Side-chain changes in a minibinder against a NUDIX domain protein

The starting design was a 65-residue helical minibinder set against a NUDIX domain-containing protein from Verrucomicrobiota. None of these binders was made or assayed; every structure and outcome was computed.

Target sequence: MAESPFKFCSNCGGNDWIARSVREFQCGPCGHRHFITSIPAAVALVLDAEDRLLVIRRGHEPGLGRLGLPGGVIEPEETAEMAAARETQEEVGIDLPASAFTYLASLNNRYLFQGYEWPTIDLCYVARVPDFSRVVIQPSEVMETLVCALEDVPLEEFAFKSNAEAIRRLRARQTSVRAL

Starting design: GESLDDVIKRVTRKIKKLKNPAEALATMARILEMADKEGLSDEEKKERLQYALEKAEAYNAIKKR

In silico complex, binder last:
């Protein structure tokens, strides 16, 4: 019988679980049903006119001081493109409409914090700006920004493997376009 | 050890500092209500409140990516 990943029920505090499937656990005491689902997040790969990528240095845990990309959890009633636009504006001050974000990839990630692990599905989008002169960081979220030629981005410094993979996908796309 | 009241105060304070605390506060309230109904000890209540706090802090960190 599968063991519940939930220690205590968030509805009643109970700790007696009925495994209903590999992704569903029901609290015995109160009957509340709990699901394991990937949390949807949007990720923004923003390029300037010289195809340089805007990279952030994370200002908080997890991965404090490691590299990242603008992004975050998709809120209720948002599309992924809307979330990409919102997070880009909030974190680095770039104001773009949702329509400026073009789909690149969907990538799995596991988000570990304080011993708790969440599967996420990172929906990655590309957007373009003339330059990064209007960047204004949100200091509680971002320590600094870096502008890197795409091929020079130090992938090993990223907190999330999905971010590094998104950059690899973008590199491959750019190479294929130029070869045509 | 911390008393139950001390834990409730500490957990409440930490949850209120989170970006969107309302769901976590509601969870805390439901846990306390149901724990009283089920006759759980103060130690059992404290354990559940600490767990709820840790889950809320972790989820909040995910939302801030």
């Amino acid at each position: 019988m599968a063991e519940s990943p939930f220690k205590f029920c968030s509805n009643c505090g109970g700790n007696d679980w009925i495994a209903r499937s590999v992704r569903e656990f029901q609290c015995g005491p109160c009957g509340h049903r709990h699901f394991i689902t990937s949390i949807p997040a949007a990720v923004a790969l923003v390029l300037d006119a010289e195809d340089r990528l805007l990279v952030i240095r994370r200002g908080h845990e997890p991965g404090l001081g490691r590299l990242g990309l603008p992004g975050g959890v998709i809120e209720p009633e948002e599309t992924a493109e809307m979330a990409a636009a919102r997070e880009t504006q909030e974190e680095v001050g770039i104001d773009l409409p949702a329509s400026a974000f073009t789909y690149l990839a969907s990538l799995n990630n596991r988000y570990l914090f304080q011993g708790y692990e969440w599967p996420t599905i990172d929906l990655c989008y590309v957007a373009r700006v003339p330059d990064f002169s209007r960047v204004v960081i949100q200091p509680s979220e971002v320590m600094e920004t870096l502008v890197c030629a795409l091929e020079d981005v130090p992938l090993e410094e990223f907190a999330f493997k999905s971010n590094a993979e998104a950059i690899r996908r973008l590199r491959a796309r750019q190479t294929s376009v130029r070869a045509l | 050890g911390e008393s139950l009241d001390d834990v409730i105060k500490r957990v409440t304070r930490k949850i209120k500092k989170l970006k969107n605390p309302a769901e976590a506060l509601a969870t805390m309230a439901r846990i306390l209500e149901m724990a009283d109904k089920e006759g759980l000890s103060d130690e059992e209540k404290k354990e559940r409140l600490q767990y709820a706090l840790e889950k809320a802090e972790a989820y909040n960190a995910i939302k801030k990516r």

Binder helix 2 rested T27, R30 and M34 on a target loop at S10, N11 and C12. Binder helix 3 met the same loop through E47, R48 and Y51, then ran across the target's aromatic patch of Y111, F113, Y116 and W118. At the end of the binder, R65 formed a salt bridge with target D122. Each mutant was built on, and compared with, the best design so far, called the current lead.

1. T27S+A52L+I62V was predicted to bind the target more tightly than the starting design. Binder T27 had only leaned on target S10, whereas S27 hydrogen-bonded to its backbone. The smaller V62 kept contact with target Y111 and W118, and position 52 had no stable contact before or after. Binder R30 also gained a bond to the backbone of target N11, and binder I31 reached target C12, suggesting a better-seated helix 2. This mutant became the current lead.

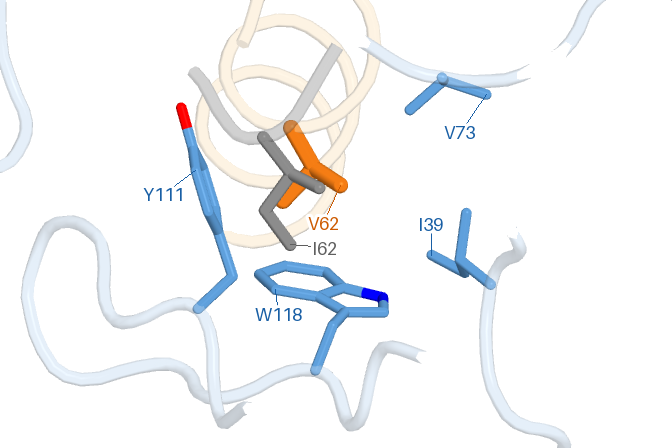
I62V beside target I39, V73, Y111 and W118, with the old side chain gray, the new one orange and target residues blue. Each close-up shows one of several predicted models, with close polar atoms joined by dashes; only those that persist from model to model count as bonds in the text.

2. With E47P+A61G+K64M, predicted binding weakened sharply. In the lead, binder E47 had formed a salt bridge with target K7, binder A61 had met target Y111 and F113, and binder K64 had only grazed the surface. The mutant could not be placed reliably. Proline and glycine both tend to destabilize helices, so helix 3 may have suffered along with the charge pair.

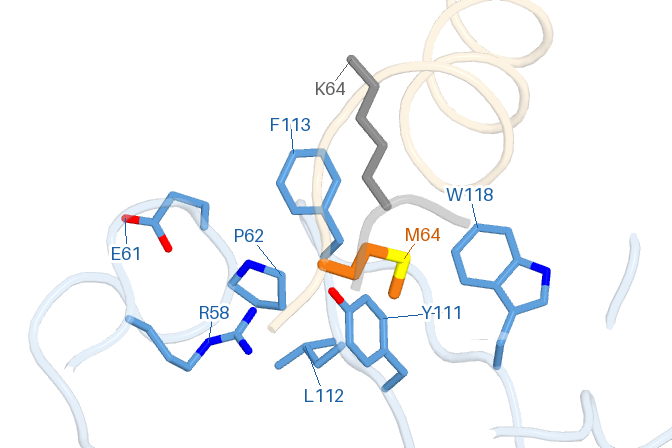
K64M, laid onto the earlier design's pose, near target R58, E61, P62, Y111 and F113.

3. When introduced into the lead, E47M+A58V severely impaired modelled binding, and no dependable pose emerged. Methionine could not replace the charge that binder E47 had offered target K7. Binder A58 had nestled against target F113, Y116 and W118, where a branched valine might have been crowded. Either change could have been responsible.

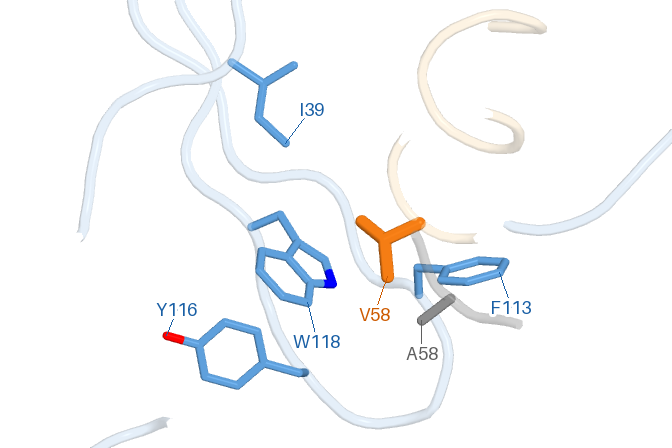
A58V among target I39, F113, Y116 and W118.

4. Judged against the current lead, the predicted hold of R30Q+E47K+E54F was far looser. The original side chains had made polar contacts with target N11, K7 and Y116, respectively, and the mutant's placement was uncertain. Lysine would have set a positive charge beside target K7, while phenylalanine had no means of keeping the hydrogen bond to target Y116.

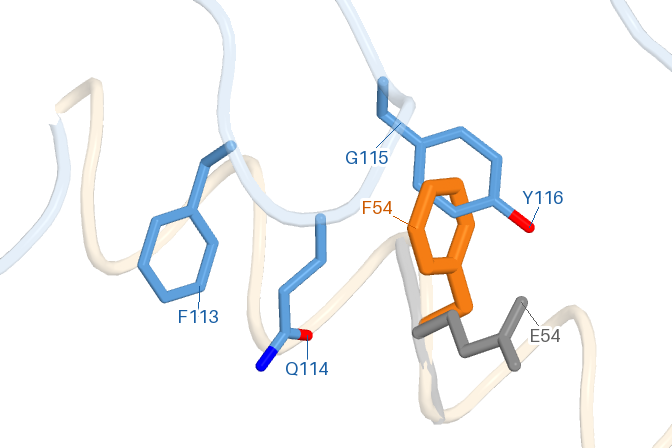
E54F, superimposed on the earlier design's pose, with target F113, Q114, G115 and Y116.

5. The binder bearing K55R+A58S outperformed the current lead in predicted binding. Binder R55 kept the lysine's contacts with target Y116 and W118 and extended to target F6. Binder S58 stayed against the aromatic patch and added hydrogen bonds to target W118 and the backbone of target F113. Arginine's longer reach and serine's small hydroxyl may each have helped, and both were carried forward.

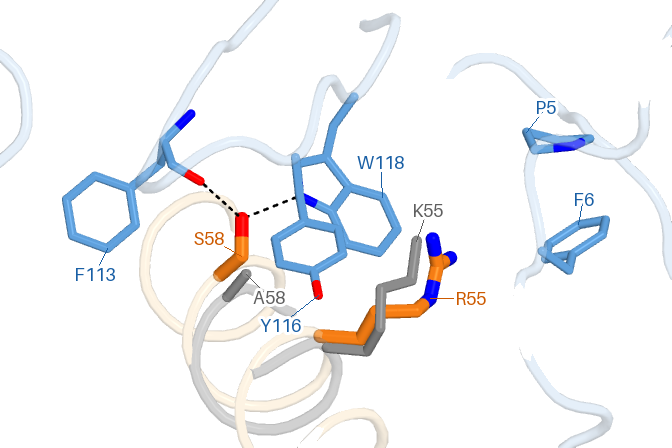
A58S and K55R with target P5, F6, F113, Y116 and W118.

6. When R30S+K64Y was made, computed binding stayed about where it was. Binder S30 still hydrogen-bonded to target N11, which may explain why so short a residue was tolerated. Binder Y64 merely brushed target H60, to which the backbone of binder K64 had bonded. The binder also lost its bonds to the backbone of target S10 and a salt bridge from its K19 to target E75, at no evident net cost. The lead was unchanged.

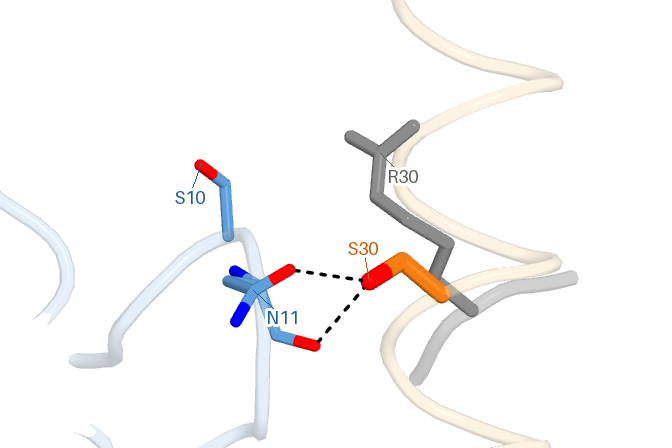
R30S next to target S10 and N11.

7. R30H+E54W+V62F was predicted to bind much more loosely. Binder H30 touched target N11 and C12 without the arginine's hydrogen bonds. Binder W54 traded the bond to target Y116 for one to the backbone of target Q114, and binder F62 added contact with target V73. Meanwhile, binder Y51 and R55 came away from target Y116, so the larger rings may have made their contacts by displacing useful ones.

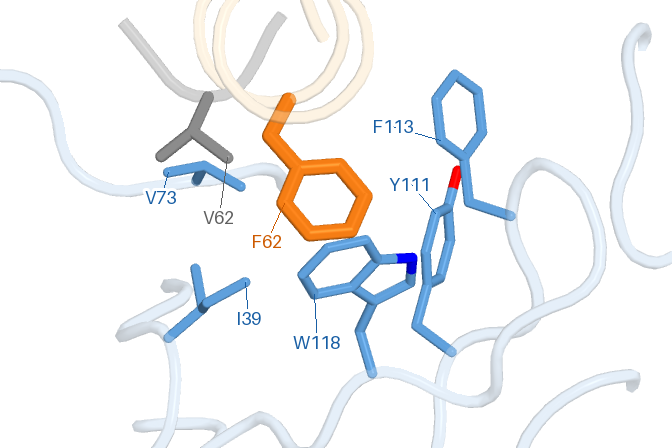
V62F amid target I39, V73, Y111, F113 and W118, with the old binder laid onto the new pose.

8. With E47L+A61G+K64G, expected binding fell steeply, leaving no trustworthy pose. Leucine removed the charge that had paired with target K7. Binder A61 and K64 had bonded through their backbones to target Y111 and H60. Glycine could in principle do the same, but its flexibility may have frayed the end of helix 3.

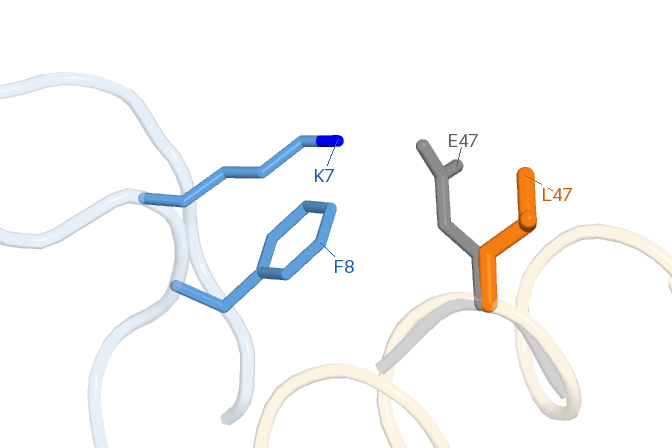
E47L, placed on the earlier design's pose, beside target K7 and F8.

9. Introducing S27H+R65L impaired predicted binding. Binder H27 retained the bond to the backbone of target S10, though binder R30 lost its own. Binder L65 still lay against target G72 and Y111, but gave up the arginine's salt bridge to target D122, hydrogen bond to target T120 and contact with target A41 and F160. Those losses seemed the likelier cause, and neither change was kept.

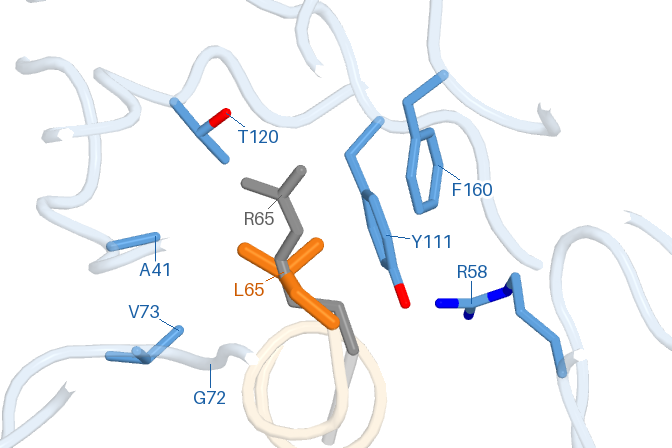
R65L with target A41, G72, Y111, T120 and F160.

10. Compared with the current lead, M34W+K63Y had a firmer modelled hold. Binder M34 had touched only target C12, while the broad ring of W34 covered target C12, G13, G14 and P29. Glycines leave a loop's backbone exposed, which plausibly suited a flat aromatic side chain. Binder Y63 rested on target V73, as the lysine had. The pair went forward in the new lead.

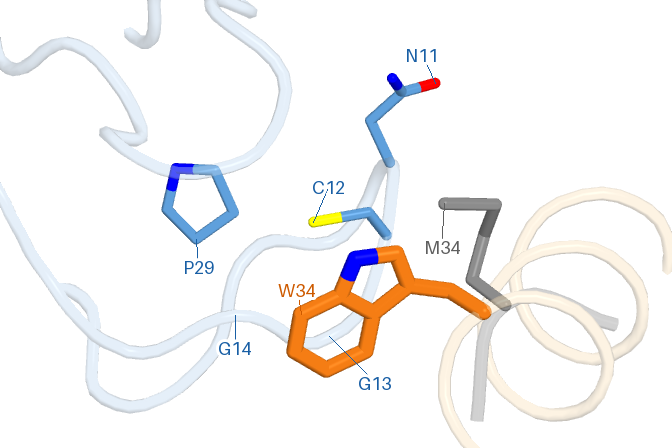
M34W against target N11, C12, G13, G14 and P29.

11. The binder bearing E54D+E57D+R65E fell far short of the lead in predicted binding and had no reliable placement. Glutamate at binder position 65 would have faced target D122 with a like charge, turning attraction into repulsion. The shorter binder D54 might also have failed to reach target Y116. Binder E57 had only skimmed target F113 and Q114, although aspartate there could have weakened the helix.

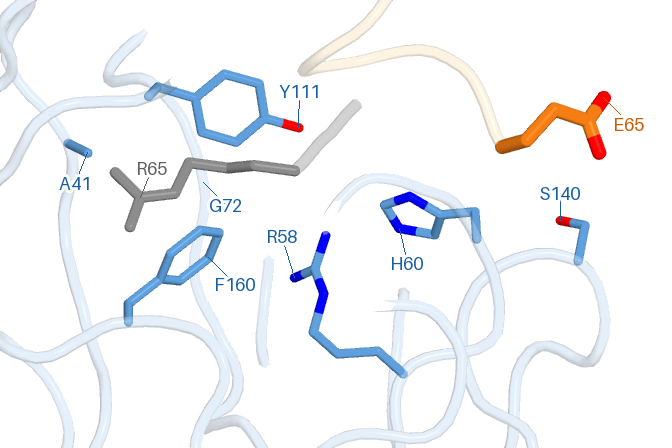
R65E, overlaid on the earlier design's pose, near target A41, R58, G72, Y111 and F160.

12. When K19D+Y59V+A61W was made, computed binding went down greatly. Binder D19 lost the salt bridge to target E75, and binder V59 scarcely reached target W118, where tyrosine had lain against both it and target I39. Binder W61 touched target V73, Y111 and F113 but lacked the alanine's backbone bond. Nearby, binder S58 lost its bond to target F113, suggesting a disturbed fit along the aromatic patch.

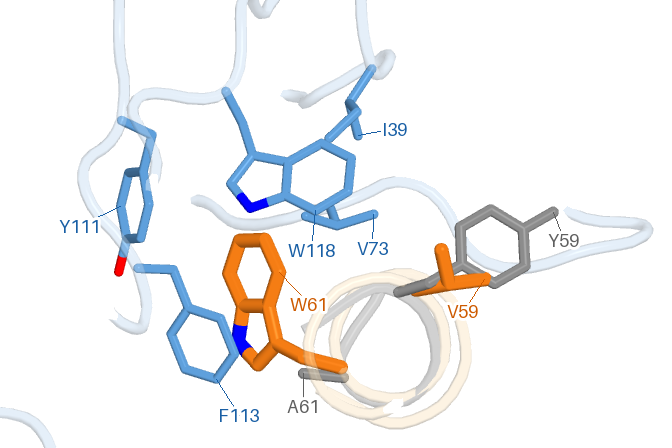
A61W and Y59V with target I39, V73, Y111, F113 and W118, the old binder laid onto the new pose.

13. I31R+E47K+R48M was expected to bind far more loosely, and its position on the target was unresolved. All the replaced residues had gripped one loop: binder I31 at target C12 and G13, binder E47 at target K7 and F8, and binder R48 at target F8 and G13. Every mutant lacking binder E47 had now lost a dependable pose, which pointed to its salt bridge, although it was never changed alone.

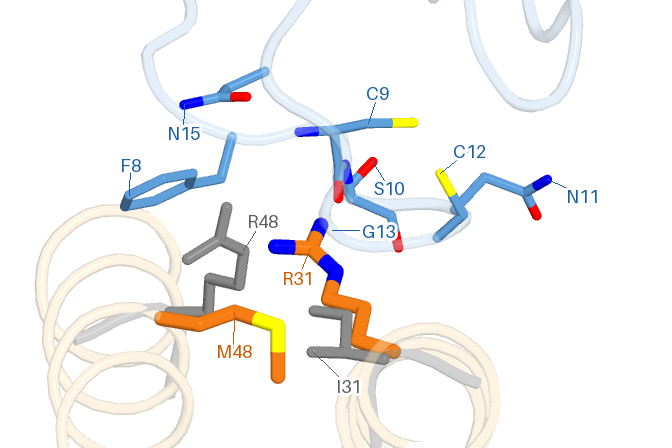
I31R and R48M, set onto the earlier design's pose, along target F8, S10, C12 and G13.

14. With L40Y+S58A+Y63M, predicted binding improved. Binder Y40 lightly touched target C12, G13 and G14, where leucine had made no lasting contact, and binder M63 reached target I39 as well as V73. Binder A58 gave up the serine's hydrogen bonds but sat against target F113 and Y116, so those bonds appeared dispensable here. Among other shifts, binder W34 gained target C30, binder R65 made a backbone bond with target V73, and binder K19 lost its salt bridge. This mutant became the current lead.

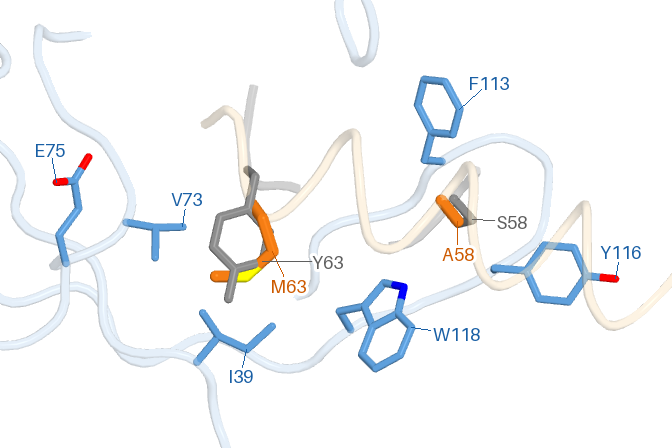
S58A and Y63M with target I39, V73, F113, Y116 and W118.

15. Put into this lead, W34M+Y40L impaired modelled binding. Both changes restored starting residues. Binder M34 only grazed target C12, where tryptophan had covered target C12, P29 and C30, and binder L40 made no stable contact. This supported having aromatic side chains near that loop, without showing which mattered more, and both rings stayed in the lead.

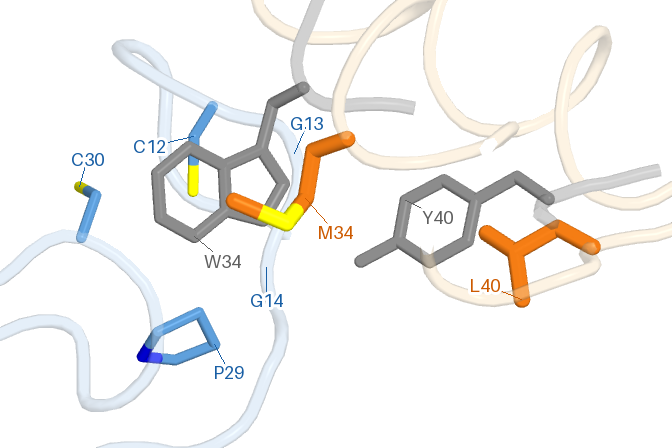
W34M and Y40L beside target C12, G13, G14, P29 and C30.

16. Judged against the current lead, W34M+Y40L+V62M had a looser predicted hold. Binder M34 touched target C12 but again missed target P29 and C30, and binder L40 stayed out of steady contact. Binder M62 added target I39 to the valine's contacts with target Y111 and W118, while binder R65 lost its backbone bond to target V73. The longer side chain did not make up for the reversions.

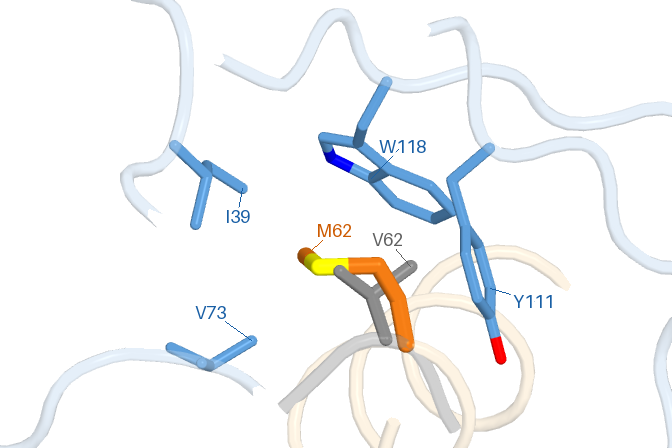
V62M among target I39, V73, Y111 and W118.

17. The binder bearing R30I+Y59V was predicted to underperform the lead by a wide margin. Binder I30 hardly reached target N11 and lost the arginine's hydrogen bonds to the loop, while binder W34 slipped off target P29. Binder V59 still touched target W118. Since serine had been tolerated at binder position 30, the loss of polar contact was a plausible cause, though valine's poorer fit in a helix may have contributed.

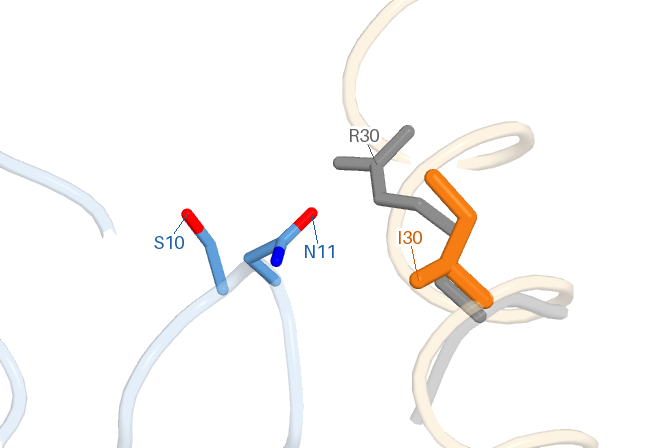
R30I next to target S10 and N11.

18. When R48N+Y51Q was made, expected binding dropped sharply. The shorter binder N48 lost contact with target F8 and the bond to the backbone of target G13. Binder Q51 kept only target F8, whereas tyrosine had also bonded to the backbone of target K7 and touched target Y116. Binder E54 lost its bond to target Y116 too, suggesting that the disruption spread along helix 3. The lead stood.

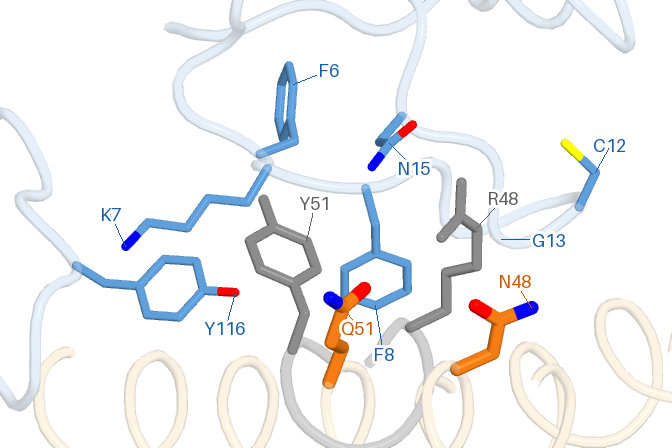
Y51Q and R48N with target K7, F8, C12, G13 and Y116.

The best design overall was mutant 14, which differed from the start by T27S+M34W+L40Y+A52L+K55R+I62V+K63M. It was predicted to bind far better than the starting design, with a confidently modelled interface.

Final design: GESLDDVIKRVTRKIKKLKNPAEALASMARILEWADKEGYSDEEKKERLQYLLERAEAYNAVMKR

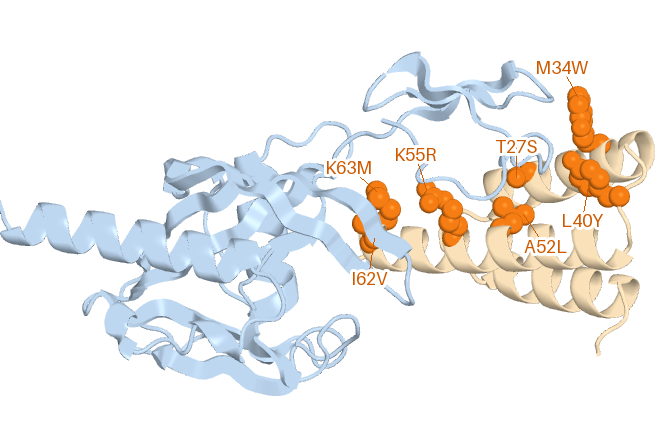
The whole final complex, with the target pale blue, the binder pale orange and side chains that differ from the start as orange spheres.

The predictions favored a binder that held the target's K7 to G14 loop, its aromatic patch and its D122 together. Because changes came in groups, the preferences of single positions remained inferences. At the loop, the favored binder had an acidic E47 opposite target K7, a long R48 reaching the backbone, and Y51 bridging to the patch. It also had hydrogen-bonding residues at 27 and 30, a hydrophobic I31, and aromatic rings at 34 and 40.

Along the patch, the predictions favored binder E54 bonded to target Y116, with arginine at binder position 55, alanine or serine at 58, tyrosine at 59, and compact residues at 61 and 62. Binder M63 suited the hydrophobic target I39 and V73, and binder R65 supplied the reach and charge for target T120 and D122. The predictions disfavored mutants that removed or reversed the binder's charges at 47 and 65, shortened 48, 51 or 59, put large rings at 54, 61 or 62, or brought proline or glycine into helix 3.